Engineer: The target is YlxQ, a putative ribosomal protein from Bacillota. Its sequence is: MRPFDIPPLLGIARKAGKVIAGQEAVERAVLSKKVCLVIISEDASFNTKDKFISICKSRGINCIIYGTSDVLGKSIGKEARKIIGITDKNFSKEILRRLGATKTTEVGNIVES

The binder is a nanobody, and it starts as: EVQLVESGGGLVQPGGSLTLSCAASGSISSLFGLAWYRQAPGKKRELVAGIINSGRTAYMDSVKGRFTISRDNAKNSVYLQMNSLRAEDTAVYYCAAYLRYGSPGKLDYWGQGTLVTVSS

This is the structural model for those sequences.
């Protein structure tokens, strides 16, 4: 198990008061731009995924599909959650860094061989 | 960057059948799901069917029992078998691909669409 797995980081963010959980609460936070990253569970319906991808895109908020609703819930000490939001830039950047997405988007992918 | 190539659209009589195909290529290592959406003139785009990596599928109610989504992992392709077609199925059909992660703010990729016309 890697020492920088995403679930422990979610738990730390929750204890710091930087997590919003639940579809309705996260939707409101996205529309008001009070969230920096949305995490959509793998088992959310296609309609739910499409809704959150769309509203995040329209508000300039990053989103990812990660984990099951059970994994997400357990990571923050709650029951299964299909949608969670991270309200802190630093936690959001670290989550994205561990997934490798930040490295691919900010450096430019033109690399001499 | 993800490229989606749709095919299989056309004109068909009510009660007929068509198979739509969509092939995904490019930066697809985090590809999680493939889906078909449709949009009829003057209507909002709607999910028709989707399939995720686990093999789980979803269908809109009006196509259940008539349409079947399937996936060929070796070809990174998704198919929509459409049977018992009705005039109401007339629409542009779009393939959509969903990544787990990728460029910030871009998890979904869309094809150009393929027209399906159901008329006598």
């Amino acid at each position: 198990m890697r020492p920088f797995d995403i679930p422990p980081l979610l738990g730390i963010a929750r204890k710091a008061g930087k997590v919003i959980a639940g579809q309705e609460a996260v939707e409101r936070a996205v529309l008001s731009k009070k969230v920096c990253l949305v995490i959509i569970s793998e088992d959310a319906s296609f309609n739910t995924k499409d809704k959150f991808i769309s509203i995040c895109k329209s508000r300039g908020i990053n989103c990812i599909i990660y984990g099951t609703s059970d994994v997400l819930g357990k990571s923050i000490g709650k029951e299964a959650r299909k949608i969670i939001g991270i309200t802190d830039k630093n936690f959001s950047k670290e989550i994205l860094r561990r997934l490798g997405a930040t490295k691919t988007t900010e450096v430019g992918n033109i690399v001499e061989s | 960057e993800v490229q989606l190539v749709e095919s299989g659209g056309g004109l068909v009589q009510p009660g007929g059948s068509l198979t739509l195909s969509c092939a995904a290529s490019g930066s697809i290592s985090s590809l999680f799901g493939l889906a078909w959406y449709r949009q009829a003139p003057g209507k909002k785009r709607e999910l028709v069917a989707g399939i995720i990596n686990s093999g789980r599928t979803a269908y809109m109610d009006s196509v259940k029992g008539r349409f079947t989504i399937s996936r060929d992992n070796a070809k990174n392709s998704v198919y929509l078998q459409m049977n018992s077609l009705r005039a109401e199925d007339t629409a542009v059909y779009y393939c959509a691909a969903y990544l787990r992660y990728g460029s910030p703010g871009k998890l979904d990729y869309w094809g150009q669409g393929t027209l399906v016309t159901v008329s006598s």

Where does it sit?

Analyst: It covers a helix carrying target Phe46, Lys49, Asp50 and Ile53, the strand from Cys63 to Ile65, and a loop bearing Glu42. All structures and binding effects here are computed, not measured. Numbering runs sequentially along each chain, with no antibody scheme.

Engineer: The first candidate is Y98R+Y101N, in CDR3. Binder Tyr98 rests against target Phe46 and Ile53, while Tyr101 grazes target Ile64 and Leu99. Should we expect a downgrade from the start?

Analyst: Yes, a large one, with no reliable pose. Arginine probably suits that hydrophobic patch poorly, though either replacement could be responsible.

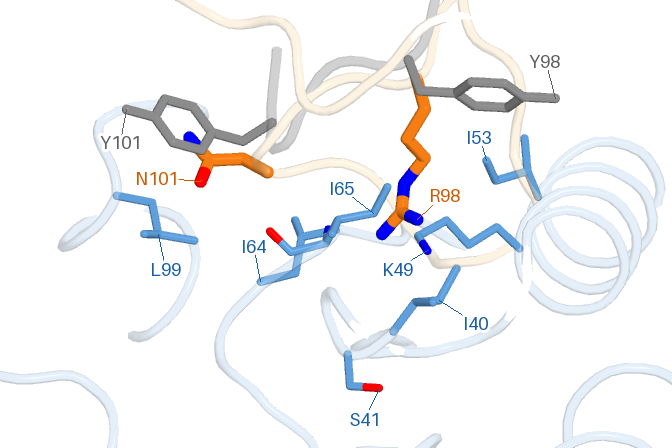
Y98R+Y101N is overlaid on the earlier pose, with old side chains gray, new ones orange, and target residues including Ile53, Ile64 and Leu99 blue. Dashes in these pictures mark polar contacts in a single prediction; a bond that most other predictions lack is treated as absent in the text.

Engineer: In CDR1, binder Phe32 lies against target Glu42, Lys49 and Ile65; binder Gly102 has no steady partner. Is F32D+G102Q predicted to bind more strongly?

Analyst: No, far more weakly, and its placement is uncertain. Aspartate might be repelled by target Glu42, and losing glycine could strain CDR3.

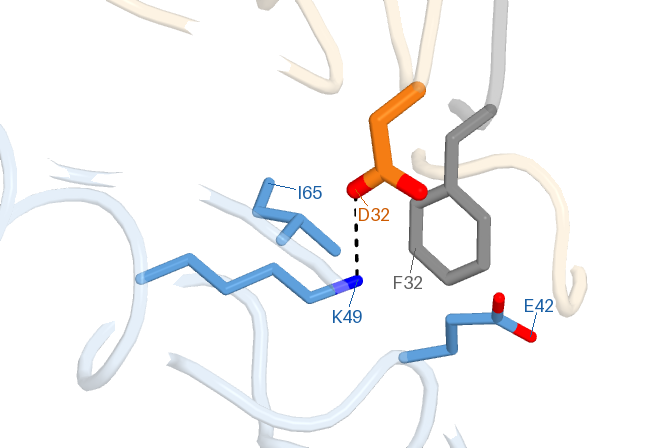
F32D is shown with target Glu42, Lys49 and Ile65.

Engineer: F32Y+S103R changes the same phenylalanine, plus binder Ser103, which makes no lasting contact. Is predicted binding worse?

Analyst: Yes, much worse, without a dependable pose. Perhaps even an added hydroxyl is unwelcome at binder position 32, but the arginine confounds that reading.

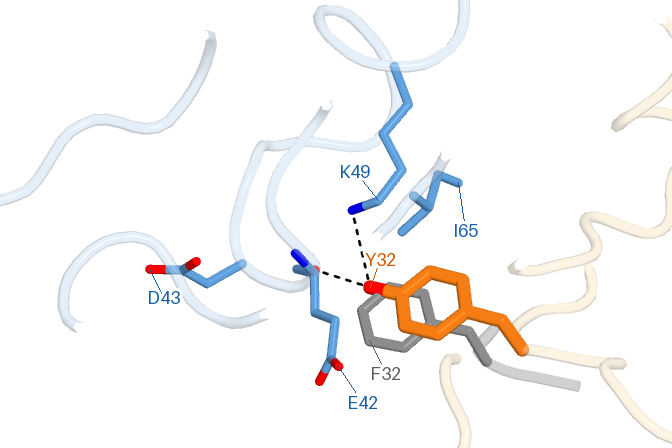
F32Y is shown with target Glu42, Asp43, Lys49 and Ile65.

Engineer: Binder Arg100 leans on target Glu42 and forms a salt bridge with it, while its backbone hydrogen-bonds to that of target Ile65. With R100V, would the modelled complex be more or less stable?

Analyst: Far less stable, with no trustworthy geometry. Valine cannot form the salt bridge, and its branching may disturb the backbone pairing.

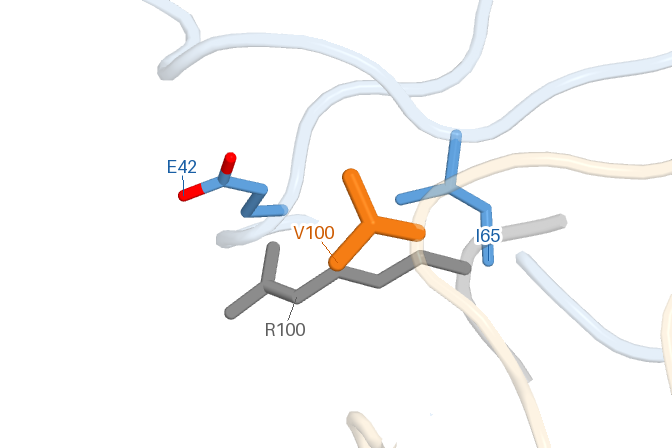
R100V is shown with target Glu42 and Ile65.

Engineer: Binder Gly50, in CDR2, just brushes target Phe46. Is G50S+S103T, which also changes the contact-free serine, a predicted downgrade?

Analyst: Yes, a downgrade. No clear pose emerges, so crowding near target Phe46 is only a guess, and the threonine may contribute.

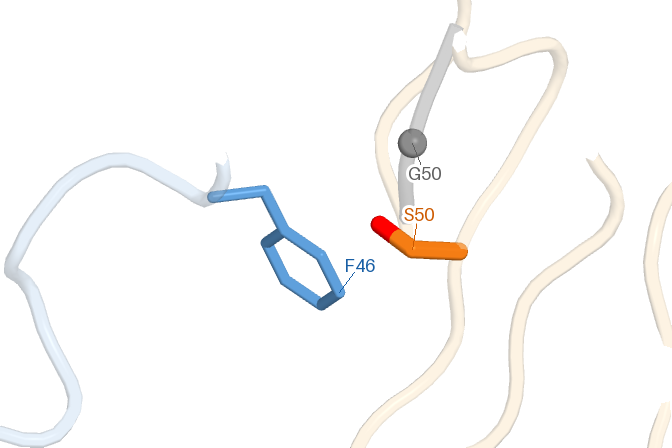
G50S is shown with target Phe46.

Engineer: R100K keeps the positive charge that faces target Glu42. Is it predicted to bind more strongly?

Analyst: No, it appears to bind more weakly. Lysine keeps the backbone bond to target Ile65 and nestles against that residue, but leaves Glu42. Arginine's reach and forked tip seem to matter beyond charge alone.

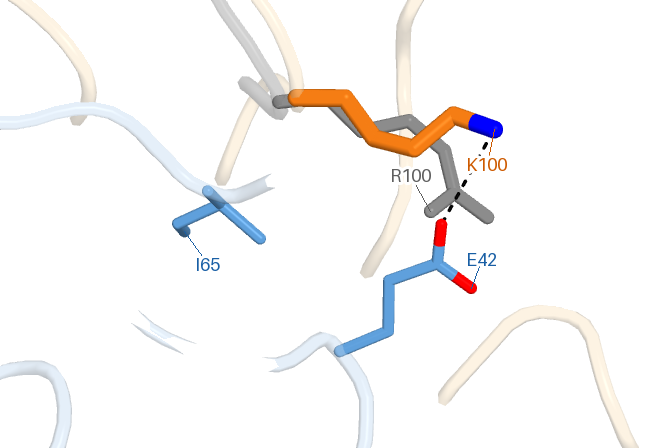
R100K is shown with target Glu42 and Ile65.

Engineer: F32M+R100A replaces two binder residues that each contact target Glu42 and Ile65. Is it expected to be worse at binding?

Analyst: Yes, worse, and its pose is unresolved. Losing arginine is a plausible cause, given the other replacements there, but methionine's own effect is hidden.

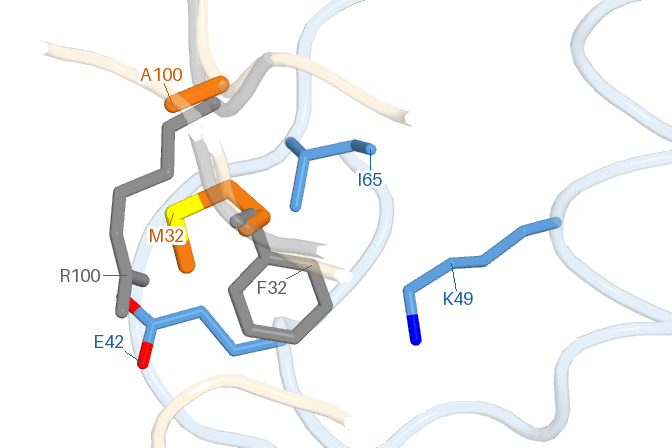
F32M+R100A is shown with target Glu42, Lys49 and Ile65.

Engineer: F32I+Y98S removes two binder rings, one against target Glu42, Lys49 and Ile65, the other against Phe46 and Ile53. Would the complex be more or less stable?

Analyst: Much less stable in the prediction, with no settled pose. Both smaller side chains may leave gaps. The starting design remains the current lead.

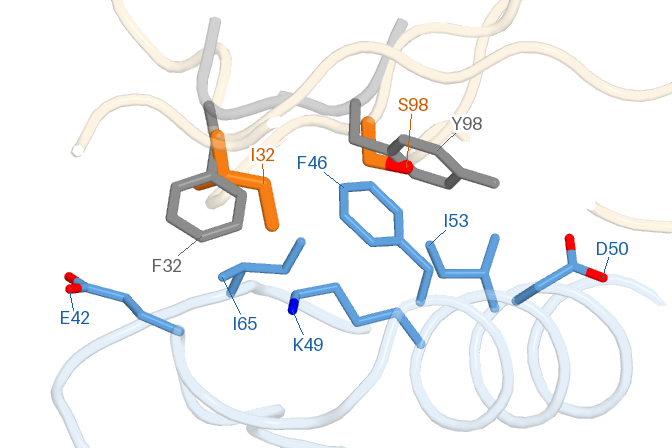
F32I+Y98S is overlaid on the earlier pose beside target Glu42, Phe46, Lys49, Ile53 and Ile65.

Engineer: Binder Ala58, in CDR2, only skims target Phe46. Should A58E be considered a downgrade?

Analyst: No, a large predicted upgrade. Glutamate lies against target Ser45 and Phe46 and hydrogen-bonds to the Phe46 backbone. Exposed amides at a helix's start welcome a carboxylate, which may explain the gain. Binder Tyr37 and Tyr98 also gain hydrogen bonds to target Asp50, while binder Asp108 eases off target Ile53. This becomes the current lead.

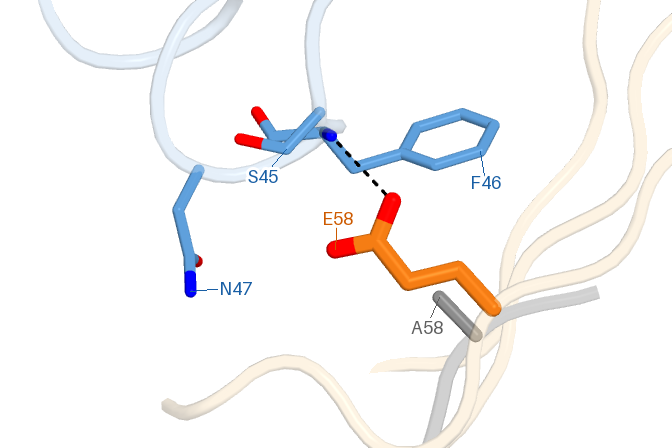
A58E is shown with target Ser45, Phe46 and Asn47.

Engineer: I51T+E58H replaces that hydrogen-bonding glutamate and binder Ile51, which hardly reaches target Phe46. Is stronger binding predicted?

Analyst: No, weaker. Both new residues merely graze target Phe46, the pose moves, and binder Tyr37 no longer rests against target Asp50. Losing glutamate's hydrogen bond is the likelier cause, though it is not isolated.

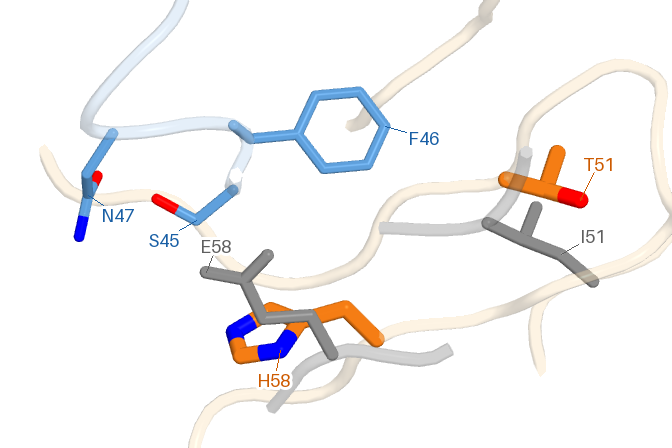
I51T+E58H is shown with target Ser45, Phe46 and Asn47.

Engineer: I51R+S103K adds positive charges at two binder positions with little or no target contact. Is modelled binding worse than the current lead's?

Analyst: Yes, worse. Neither gains a partner. Binder Asp108 returns to target Ile53, but both tyrosine hydrogen bonds to target Asp50 vanish, suggesting an indirect cost.

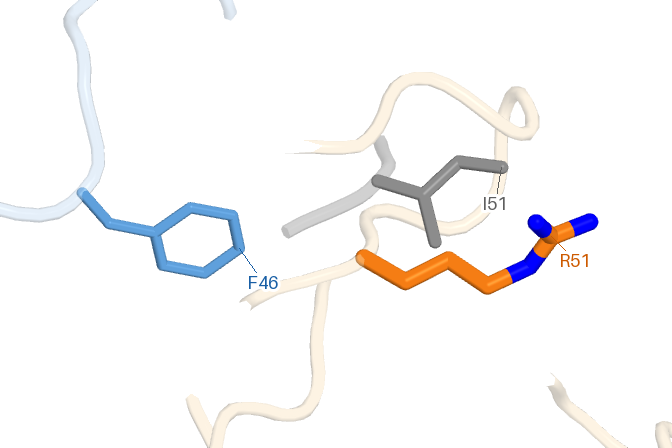
I51R is shown with target Phe46.

Engineer: Binder Gly105 lightly touches target Lys57 and Asn62. Would G105S make the complex more or less stable?

Analyst: About equally stable, as computed. Serine finds no steady partner, so it probably adds and disrupts little. It is not carried forward.

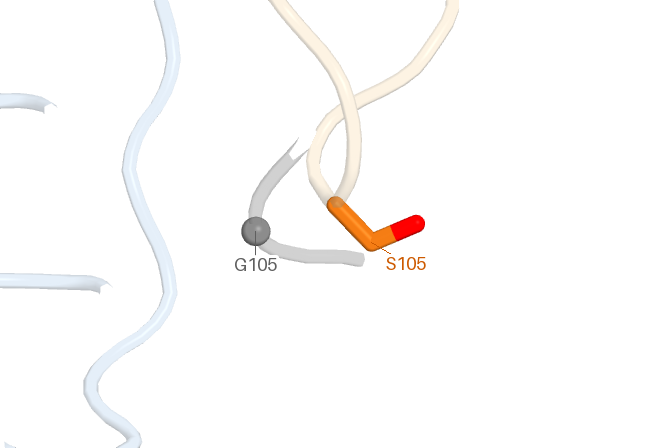
G105S is shown with no target residue close enough to draw.

Engineer: In the current lead, binder Tyr101 rests on target Ala101, and binder Leu107 covers target Ile53, Cys63, Ile64 and Ile65. Is Y101W+L107G an expected downgrade?

Analyst: Yes, a severe one, lacking a reliable pose. Glycine would uncover the hydrophobic patch between helix and strand, and tryptophan's bulk may also interfere.

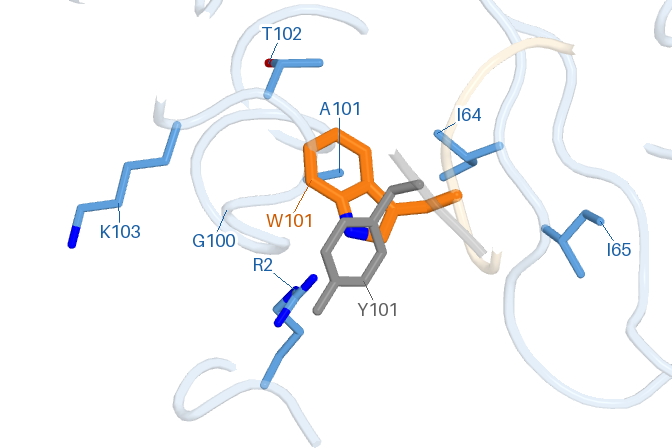
Y101W is overlaid on the earlier pose near target Ile64, Ile65 and Ala101.

Engineer: I51F+R100M changes the isoleucine skirting target Phe46 and the arginine paired with target Glu42. Is it predicted to bind more strongly?

Analyst: No, more weakly. Binder Phe51 stays marginal, while Met100 keeps the backbone bond and lies against target Ile65. Binder Arg45 gains a salt bridge to target Asp50, but the Glu42 bridge and both tyrosine bonds to Asp50 go. Those losses probably outweigh the gain.

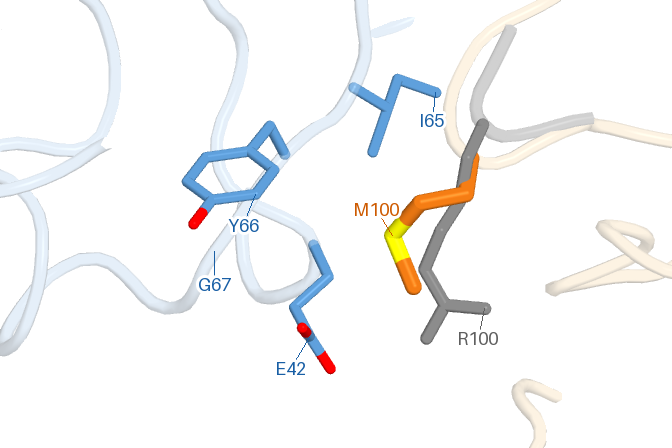
R100M is shown with target Glu42, Ile65, Tyr66 and Gly67.

Engineer: Binder Leu34 scarcely meets target Phe46, and binder Ser103 still has no steady partner. Is L34M+S103P worse in predicted binding?

Analyst: No, better, and both join A58E in the current lead. Neither gains contacts, and binder Leu107 loses its packing against target Ile65, so the contacts don't explain it. Proline might stiffen CDR3, but either replacement could be helping.

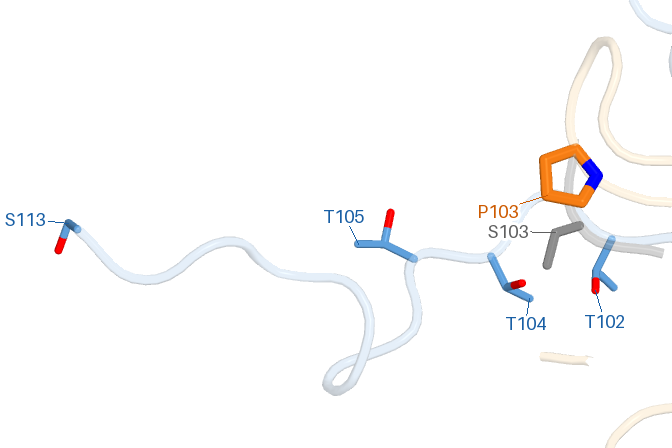
S103P is shown with target Thr102, Thr104, Thr105 and Ser113.

Engineer: Binder Ile52 sits against target Phe46. With I52L, would the modelled complex be more or less stable?

Analyst: Less stable. Leucine still meets that ring, but the pose shifts. Binder Tyr98 trades packing against target Asp50 for Lys49, and binder Leu107 regains target Ile65. Binder Arg100 settles against target Glu42 but loses its backbone bond to Ile65. Side-chain shape here may set how the nanobody sits.

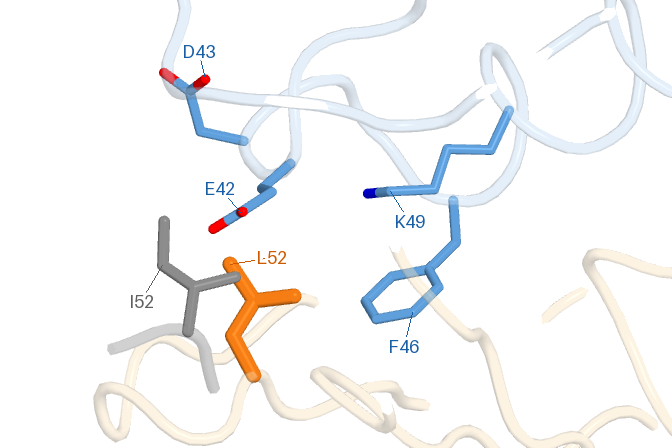
I52L is shown with target Glu42, Asp43, Phe46 and Lys49.

Engineer: Binder Arg56 brushes target Asp43, and binder Glu58 holds target Ser45 and Phe46. Should R56F+E58D count as a downgrade?

Analyst: Yes, a predicted downgrade. Binder Phe56 has no steady contact, and Asp58 touches target Phe46 but loses Ser45 and the hydrogen bond. Aspartate may be too short, though removing arginine near an acidic loop could also cost.

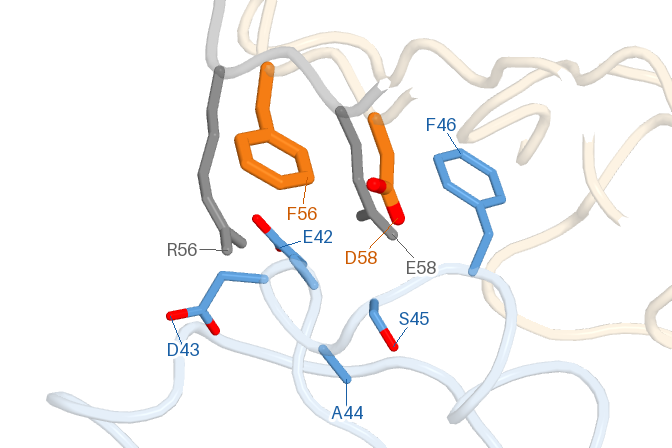
R56F+E58D is shown with target Asp43, Ser45 and Phe46.

Engineer: Binder Phe32 now lies against target Glu42 and Ile65, and binder Asp108 against target Ile53. Is F32M+D108T predicted to bind more strongly?

Analyst: Yes, it appears to, and both are kept. Binder Met32 retains those partners and adds target Lys49, while binder Thr108 only grazes target Ile53. Binder Arg56 gains a salt bridge to target Asp43, and binder Tyr98 reaches target Lys49. Flexible methionine may fit better, or removing a negative charge near target Asp50 may help; the two are not separated.

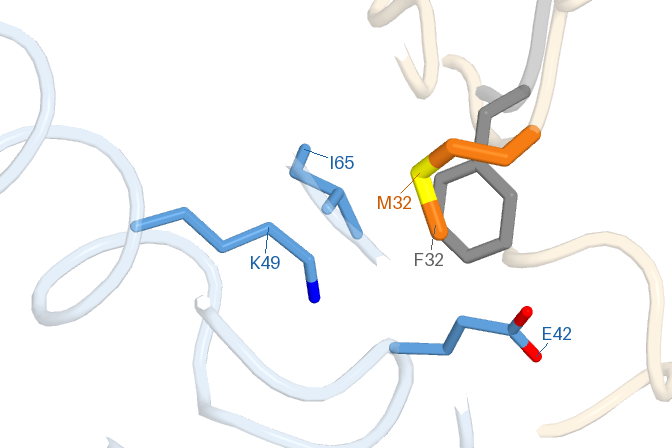
F32M is shown with target Glu42, Lys49 and Ile65.

Engineer: Which candidate is best overall?

Analyst: F32M+L34M+A58E+S103P+D108T, predicted to bind far better than the start, with a confidently modelled interface. Its sequence is: EVQLVESGGGLVQPGGSLTLSCAASGSISSLMGMAWYRQAPGKKRELVAGIINSGRTEYMDSVKGRFTISRDNAKNSVYLQMNSLRAEDTAVYYCAAYLRYGPPGKLTYWGQGTLVTVSS

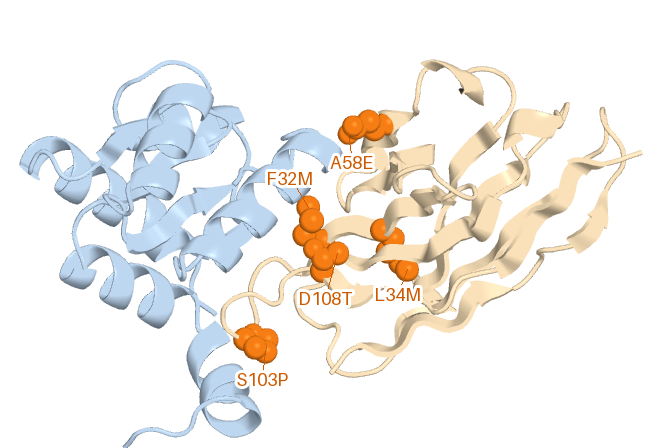
The final complex shows the target in pale blue, the binder in pale orange, and side chains differing from the start as orange spheres.

Engineer: What does this target want from a binder?

Analyst: The predictions favor a close hydrophobic fit around target Phe46, supplied by binder Ala35, Leu47, Ile52 and Tyr98. Binder Leu107 spans the helix and strand, and binder Met32 lies across target Glu42, Lys49 and Ile65.

They also favor precisely placed polar groups. Binder Glu58, reaching the target Phe46 backbone, is the clearest single gain. Binder Tyr37 and Tyr98 hydrogen-bond to target Asp50, and binder Arg56 pairs with target Asp43. Binder position 100 bonds to the target Ile65 backbone and does best as arginine, although its salt bridge is absent from the final model.

The predictions argue against assuming that similar side chains are interchangeable, as I52L and R100K show. With less certainty, because the replacements come in pairs, they also disfavor stripping the side chain from binder Leu107, removing the ring at 98, giving up glutamate at 58, or putting aspartate, tyrosine or isoleucine at 32.